# Binding the DUF3168 Domain-Containing Protein from Halomonas: A Study in Single and Paired Replacements

The target is a DUF3168 domain-containing protein from Halomonas, and the binder is a 67-residue miniprotein.

Target sequence: MITDFYYICSQSSELQALLNDSNNDIKIFPILAPQGTGYPYIKYQTISVTTYSLLAHDDVADQVRVQVDIFAKKYSDTTSIAKEIRKTFKDLAKVEFRFEDFDNTALVYRYSLEIQFIQDVDFT

Starting binder: MAKIDYSEEDVRNFAREFHAVLRRAARGINPEATAPQLRFMREALKSMTPESLRLFREALEEEERAA

In silico complex, binder last:
Amino acid sequence: MITDFYYICSQSSELQALLNDSNNDIKIFPILAPQGTGYPYIKYQTISVTTYSLLAHDDVADQVRVQVDIFAKKYSDTTSIAKEIRKTFKDLAKVEFRFEDFDNTALVYRYSLEIQFIQDVDFT
Amino acid sequence: MAKIDYSEEDVRNFAREFHAVLRRAARGINPEATAPQLRFMREALKSMTPESLRLFREALEEEERAA
């Protein structure tokens, strides 16, 4: 099962249009963004992993909770990206709003989501 | 260019994710995704102070032993 936040987003032409850099690589980073990365971009981080034994099949799967932070100079860019994330994960994961704030030093908006999905343990 | 002294928590989480991406790459899983991920993560490493980088290497070794 290929249930990976980065991989799933990277397959979306709509998210690519919103987040690609000049090399056509989607600006979605685990934990740390490269220094100097231009807006908008996403950072994500695994919050927790809960392992389940699947019903009588010897299969093991993880429920993974991921914090997803969208950073943008314009608030409307954060809500547009969040909307597209909700669309992309509609049938794959539960997506919940966490919080939003504004960084007065960098002058950027942050919009934070939590995404919960099931992942095959071989991806962990 | 100024280096960044990341928190221990951030460095350890980054090392865990780095190991996970390396493992997927070694197994040939989603090479079109793991290649740019590794490139970005290597770029982020360039900004670490020597202290953060030492922590990263230690944490990565711990992940490799646990794998």

Nothing here was measured in a laboratory: the structures, and the verdict on every replacement, were computed by a structure prediction model.

## 1. E17R

The first variant replaced E17 with arginine, and it was predicted to impair binding severely. The starting design remained the incumbent. E17 sits on the binder's first helix, where it rested against P30 on a strand of the target. With R17 the model could no longer place the binder with confidence, so no new contact can be read. Glutamate and arginine carry opposite charges, and arginine is longer; either difference may have made the side chain unsuitable here.

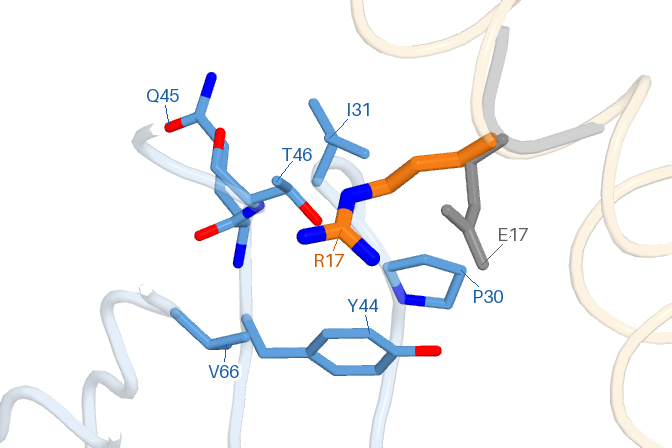
E17R, with the new side chain in orange laid onto the earlier design's pose, the old one in gray, and target residues P30, I31, Y44 and Q45 in blue. Here and below, any dashes link polar atoms that lie close in one sampled model; some don't hold up in repeat predictions, and the text doesn't count them.

## 2. F14V and E32K

Two replacements were made together, F14V on the binder's first helix and E32K at the start of its second. The pair was predicted to diminish binding, and the incumbent stayed. F14 lay against I31 and L32, in a loop of the target, and V14 still reached both. E32 had only a slight contact with the target's Y7 and Q11, and K32 had no lasting one. Valine offers less hydrophobic surface than phenylalanine, which may have contributed, but the two effects cannot be separated here.

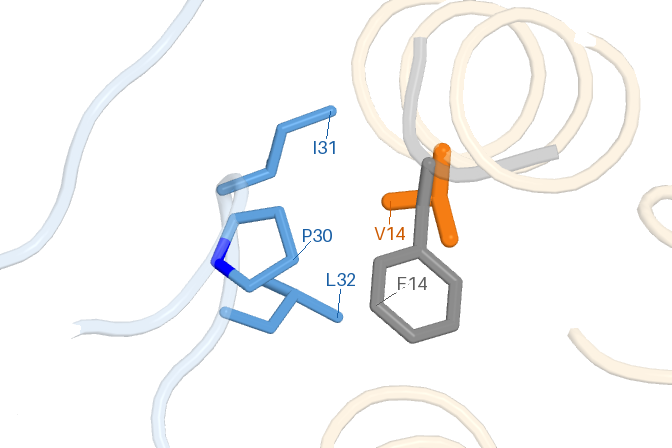
F14V beside target residues P30, I31 and L32.

## 3. Q37N

Q37N was predicted to be highly damaging, so the incumbent was kept. Q37, on the binder's second helix, did two jobs at once: it lay against the target's Y6 and hydrogen-bonded to Y44 on a neighboring strand. N37 has the same amide group on a shorter side chain, yet the model found no dependable placement for the variant. The likeliest inference is that the shorter side chain could not do both jobs.

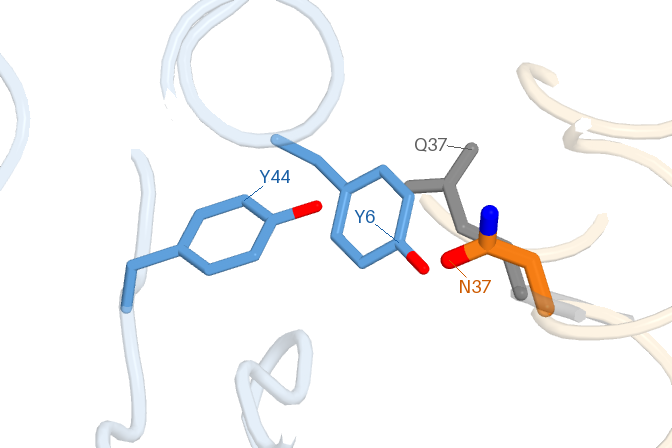
Q37N laid onto the earlier design's pose, near target residues Y6 and Y44.

## 4. Q37F and F40V

This variant joined Q37F to F40V, both on the second helix, and the modelled interaction became far weaker. The incumbent was again retained. F37 gained broad contact with the target's I2, Y6, Y7 and P30, but the hydrogen bond to Y44 was gone. V40 kept only F29 of the three target residues that F40 had touched, losing D25 and P34. Elsewhere, the binder's M1 and A2 let go of the target's Q35, and E17 lost P30, while a few new contacts formed. Phenylalanine cannot replace glutamine's side-chain hydrogen bond, which may be part of the cost, though the pairing leaves the blame unassigned.

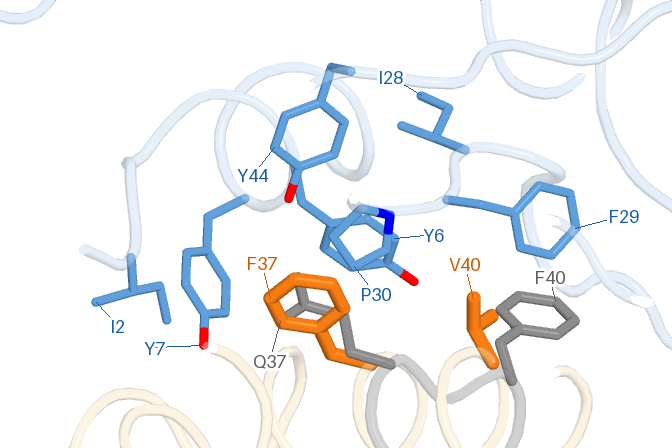
Q37F and F40V among target residues I2, Y6, Y7, F29, P30 and Y44.

## 5. R27N and I29S

R27N and I29S were introduced together near the end of the first helix and in the loop after it. They were predicted to impair binding greatly, and the incumbent did not change. R27 had hydrogen-bonded to the backbone of the target's D122, while I29 lay against its neighbor F123. Neither new side chain could be placed with confidence. Serine is smaller and more polar than isoleucine, a poorer match for an aromatic partner, but the loss may equally have come from R27N.

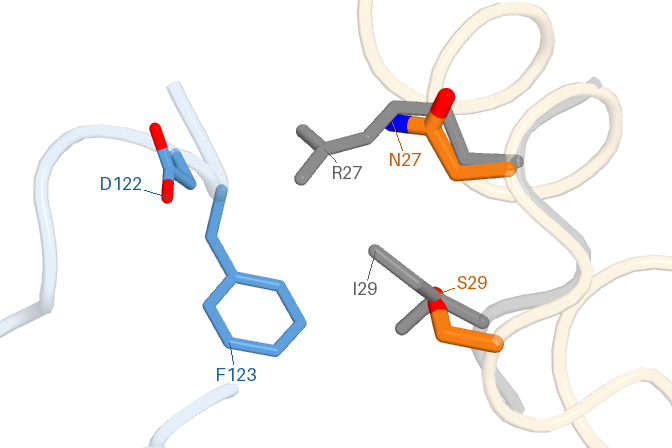
R27N and I29S laid onto the earlier design's pose, near target residues D122 and F123.

## 6. P36I and M41L

The next pair, P36I and M41L, lies on the second helix. It was predicted to be tolerated, with binding essentially unchanged, so the incumbent was not replaced. I36 made firmer contact with the target's D25, where P36 had only grazed D25 and Y6. L41 stayed against the target's P30, just as M41 had. The binder's A33 lost its contact with the target's Y6. Leucine and methionine are both hydrophobic and similar in size, which fits the preserved contact at position 41.

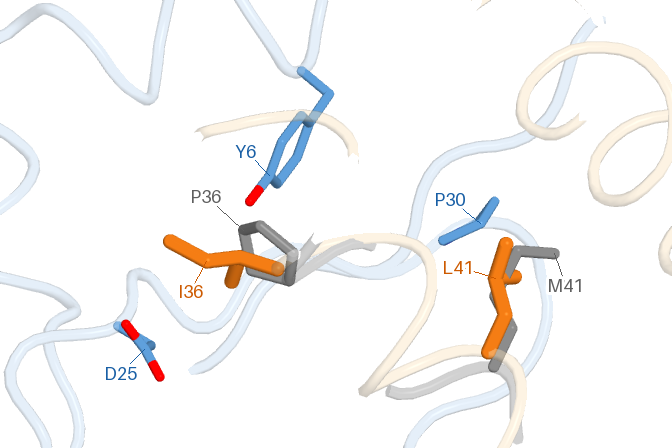
P36I and M41L near target residues Y6, D25 and P30.

## 7. A44V

A44V was predicted to improve binding, and this variant became the new incumbent. On the second helix, A44 had touched only L32 in the target's loop. V44 reached L32, A33 and P34, and the binder's D10 also came into contact with L32. The gain came despite the loss of a hydrogen bond between the binder's S47 and the target's Q35. Valine's larger hydrophobic side chain probably suits this largely nonpolar stretch of loop better than alanine's.

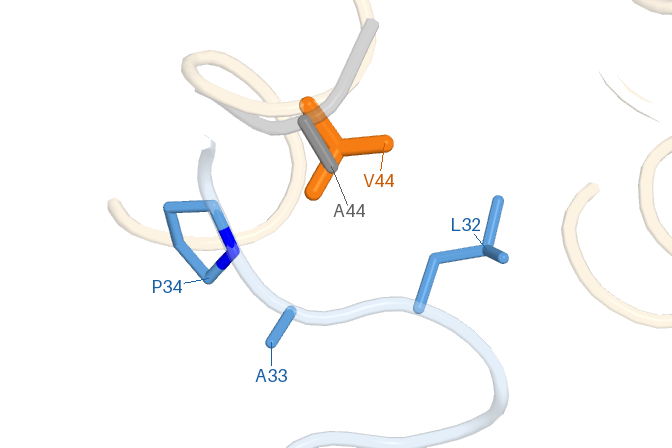
A44V beside target residues L32, A33 and P34.

## 8. Q37E

With V44 in place, Q37E was tried, and the modelled interaction became much weaker. The incumbent was kept. E37 still lay against the target's Y6 and still hydrogen-bonded to Y44, so the familiar contacts had survived. What was new was a negative charge close to the target's D4, which is also negative. Repulsion between the two is a plausible reason for the loss. Minor shifts accompanied it: the binder's P36 gained the target's Y6, and V44 lost the target's A33.

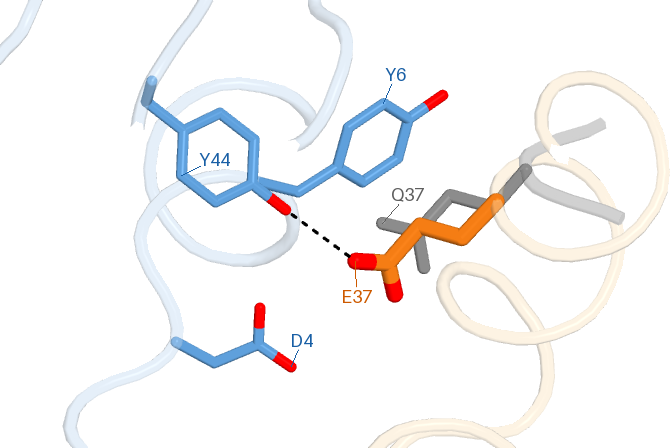
Q37E near target residues D4, Y6 and Y44.

## 9. N13F

N13F, on the first helix, was predicted to be severely damaging, and the incumbent stood. N13 had rested against I31 in the target's loop. Phenylalanine might seem a natural partner for isoleucine, yet the model could not settle on a pose for the variant. F13 is much bulkier than N13, so crowding is a reasonable suspicion, though without a dependable pose it cannot be confirmed.

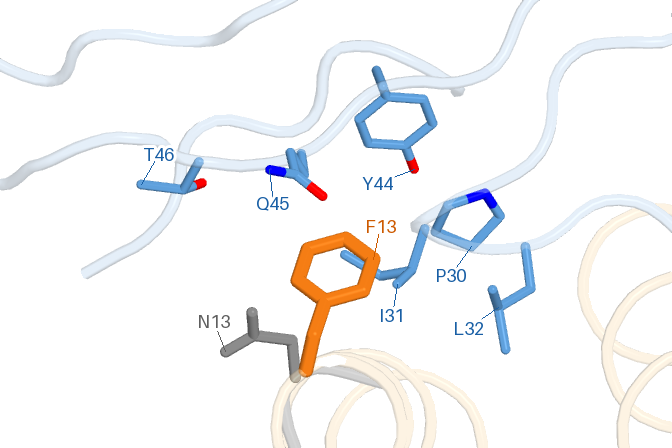
N13F laid onto the earlier design's pose, near target residues P30, I31, L32 and Y44.

## 10. N30H

N30H was predicted to boost binding, and the variant became the incumbent. Position 30 lies in the loop between the binder's helices, beside Y7 on a helix of the target. Both N30 and H30 rested against that tyrosine, so the listed contacts alone do not account for the gain. Histidine's aromatic ring may simply be a better companion for tyrosine than asparagine's amide.

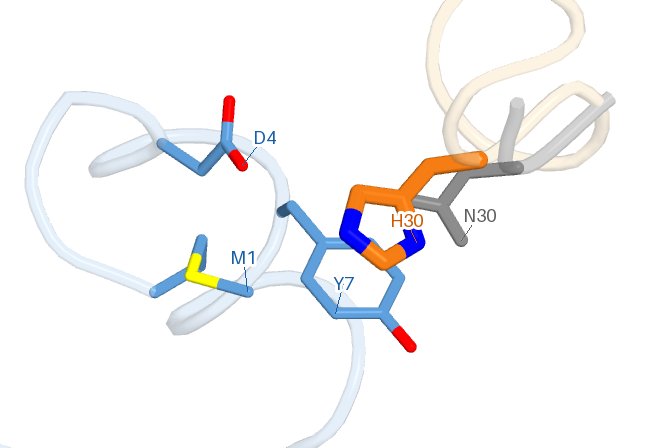
N30H near target residues M1, D4 and Y7.

## 11. Q37E

Q37E was tested again, now alongside H30 as well as V44. It was once more predicted to diminish binding, plainly though less drastically than before, and the incumbent remained. The picture was much the same: E37 kept both its contact with the target's Y6 and its hydrogen bond to Y44, but sat close to the target's D4. The same inference holds, that two negative charges near each other carry a cost which the surviving contacts do not repay.

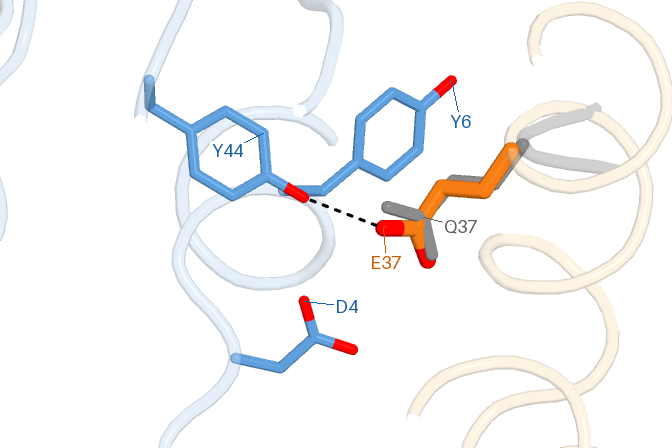
Q37E, in the background containing H30, near target residues D4, Y6 and Y44.

## 12. I4V and R27S

I4V, in the binder's opening loop, was combined with R27S on the first helix. Together they were predicted to impair binding, so the incumbent was retained. V4 stayed against the target's Q35, as I4 had. R27, which in this incumbent only brushed the target's T124, became S27, with no lasting contact at all. These small changes do not clearly explain the result, and the pair does not reveal which replacement mattered.

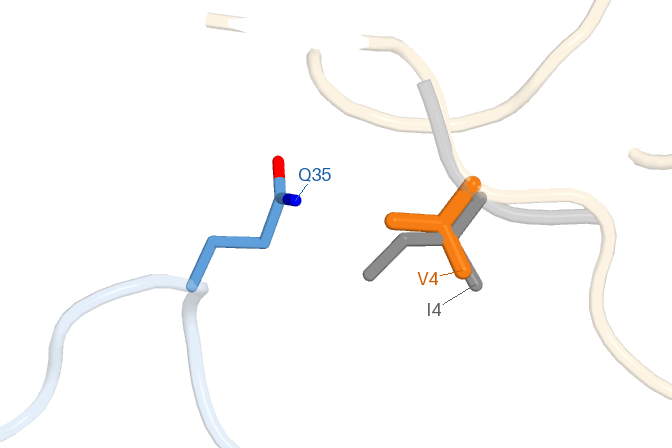
I4V beside target residue Q35.

## 13. M1N

M1N was predicted to be tolerated: binding was about the same, and the incumbent was not displaced. The first residue of the binder lay against Q35 in the target's loop both before and after the replacement. Asparagine is polar and methionine is not, but glutamine has both polar and nonpolar parts, which may be why either side chain was acceptable.

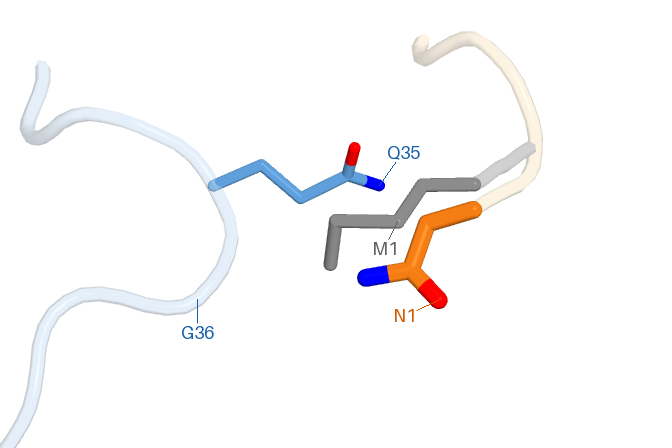
M1N near target residues Q35 and G36.

## 14. E32L

E32L was predicted to be damaging, and the incumbent was kept. E32 had made only slight contact with Y7 and Q11 on the target's helix, and L32 of the binder held neither steadily. The binder's P36 gained contact with the target's Y6, without rescuing the variant. Leucine lacks glutamate's charge and polarity, which may matter at this position, although such faint contacts explain little by themselves.

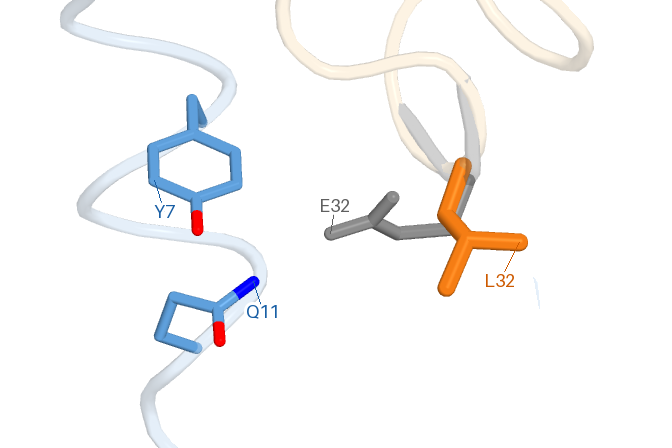
E32L near target residues Y7 and Q11.

## 15. F40G and S47D

F40G and S47D were made together on the second helix. The modelled interaction became stronger, and the variant became the incumbent. G40 gave up nearly everything F40 had held, keeping only a faint touch on the target's F29 and P34 and losing D25. D47 went the other way. S47 had merely rested against the target's Q35, whereas D47 also hydrogen-bonded to that residue's side chain and backbone. Those added bonds may have outweighed the lost aromatic contact, but neither replacement was tested alone.

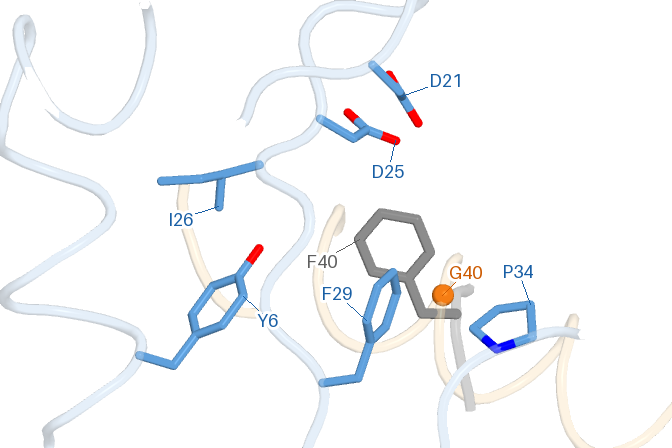
F40G near target residues Y6, D25, F29 and P34.

## 16. P36S

P36S was predicted to leave binding about the same, so the incumbent carried on. P36 had lain against the target's D25. S36 hydrogen-bonded to both D25 and the target's Y6, while the binder's A33 lost its contact with that tyrosine. The new polar contacts and the lost one may have roughly balanced.

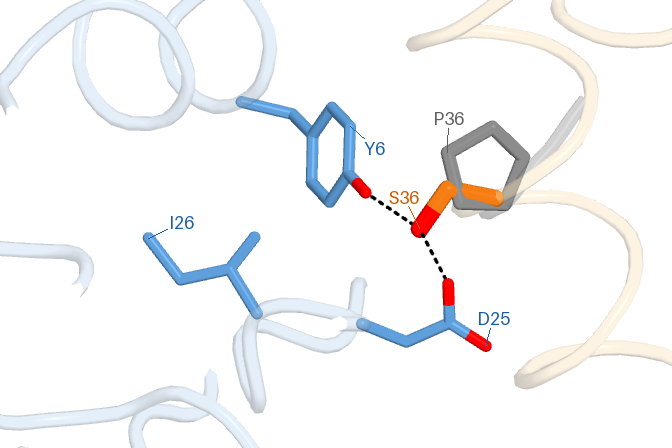
P36S near target residues Y6, D25 and I26.

## The Best Design

The overall best design is the incumbent from the F40G and S47D variant, which also carries A44V and N30H. It was predicted to bind far better than the starting design, and its interface was modelled with confidence.

Final binder: MAKIDYSEEDVRNFAREFHAVLRRAARGIHPEATAPQLRGMREVLKDMTPESLRLFREALEEEERAA

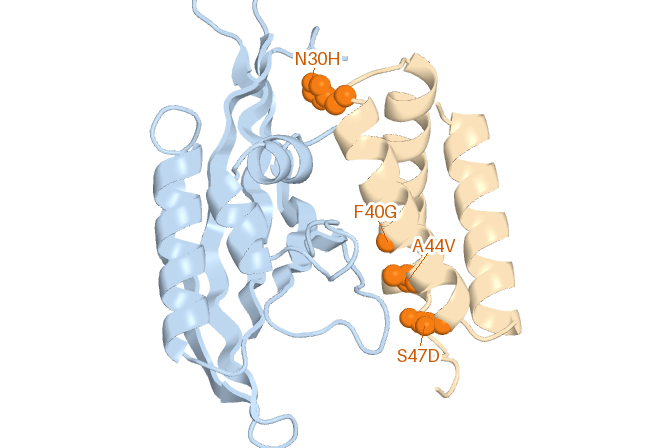
The whole final complex, with the target in pale blue, the binder in pale orange, and the side chains that differ from the start as orange spheres.

## What This Target Wants from a Binder

The predictions favor a binder whose second helix carries much of the interface. Position 37 is the most demanding: it wants a neutral, polar side chain as long as glutamine, able to touch the target's Y6 and hydrogen-bond to Y44. Asparagine and glutamate both failed there alone, and phenylalanine failed in a pair. Negative charge near the target's D4 is best avoided.

Position 44 favors a modest hydrophobic side chain such as valine against L32, A33 and P34 of the target. Position 30 favors histidine beside Y7. Aspartate at position 47 looks promising for its hydrogen bonds to Q35, and a large side chain at position 40 appears dispensable, but those two lessons rest on one joint test.

On the first helix, the predictions favor keeping E17 and N13, and advise against arginine at the former and phenylalanine at the latter. E32 also seems worth keeping, despite its faint contacts. Both pairs that altered R27 lost ground, which argues for caution there without proving its importance. Positions 1 and 36 look more permissive, as does 41 from a single paired test. R39, which forms a salt bridge with the target's D25, was never varied, so its value remains an open question.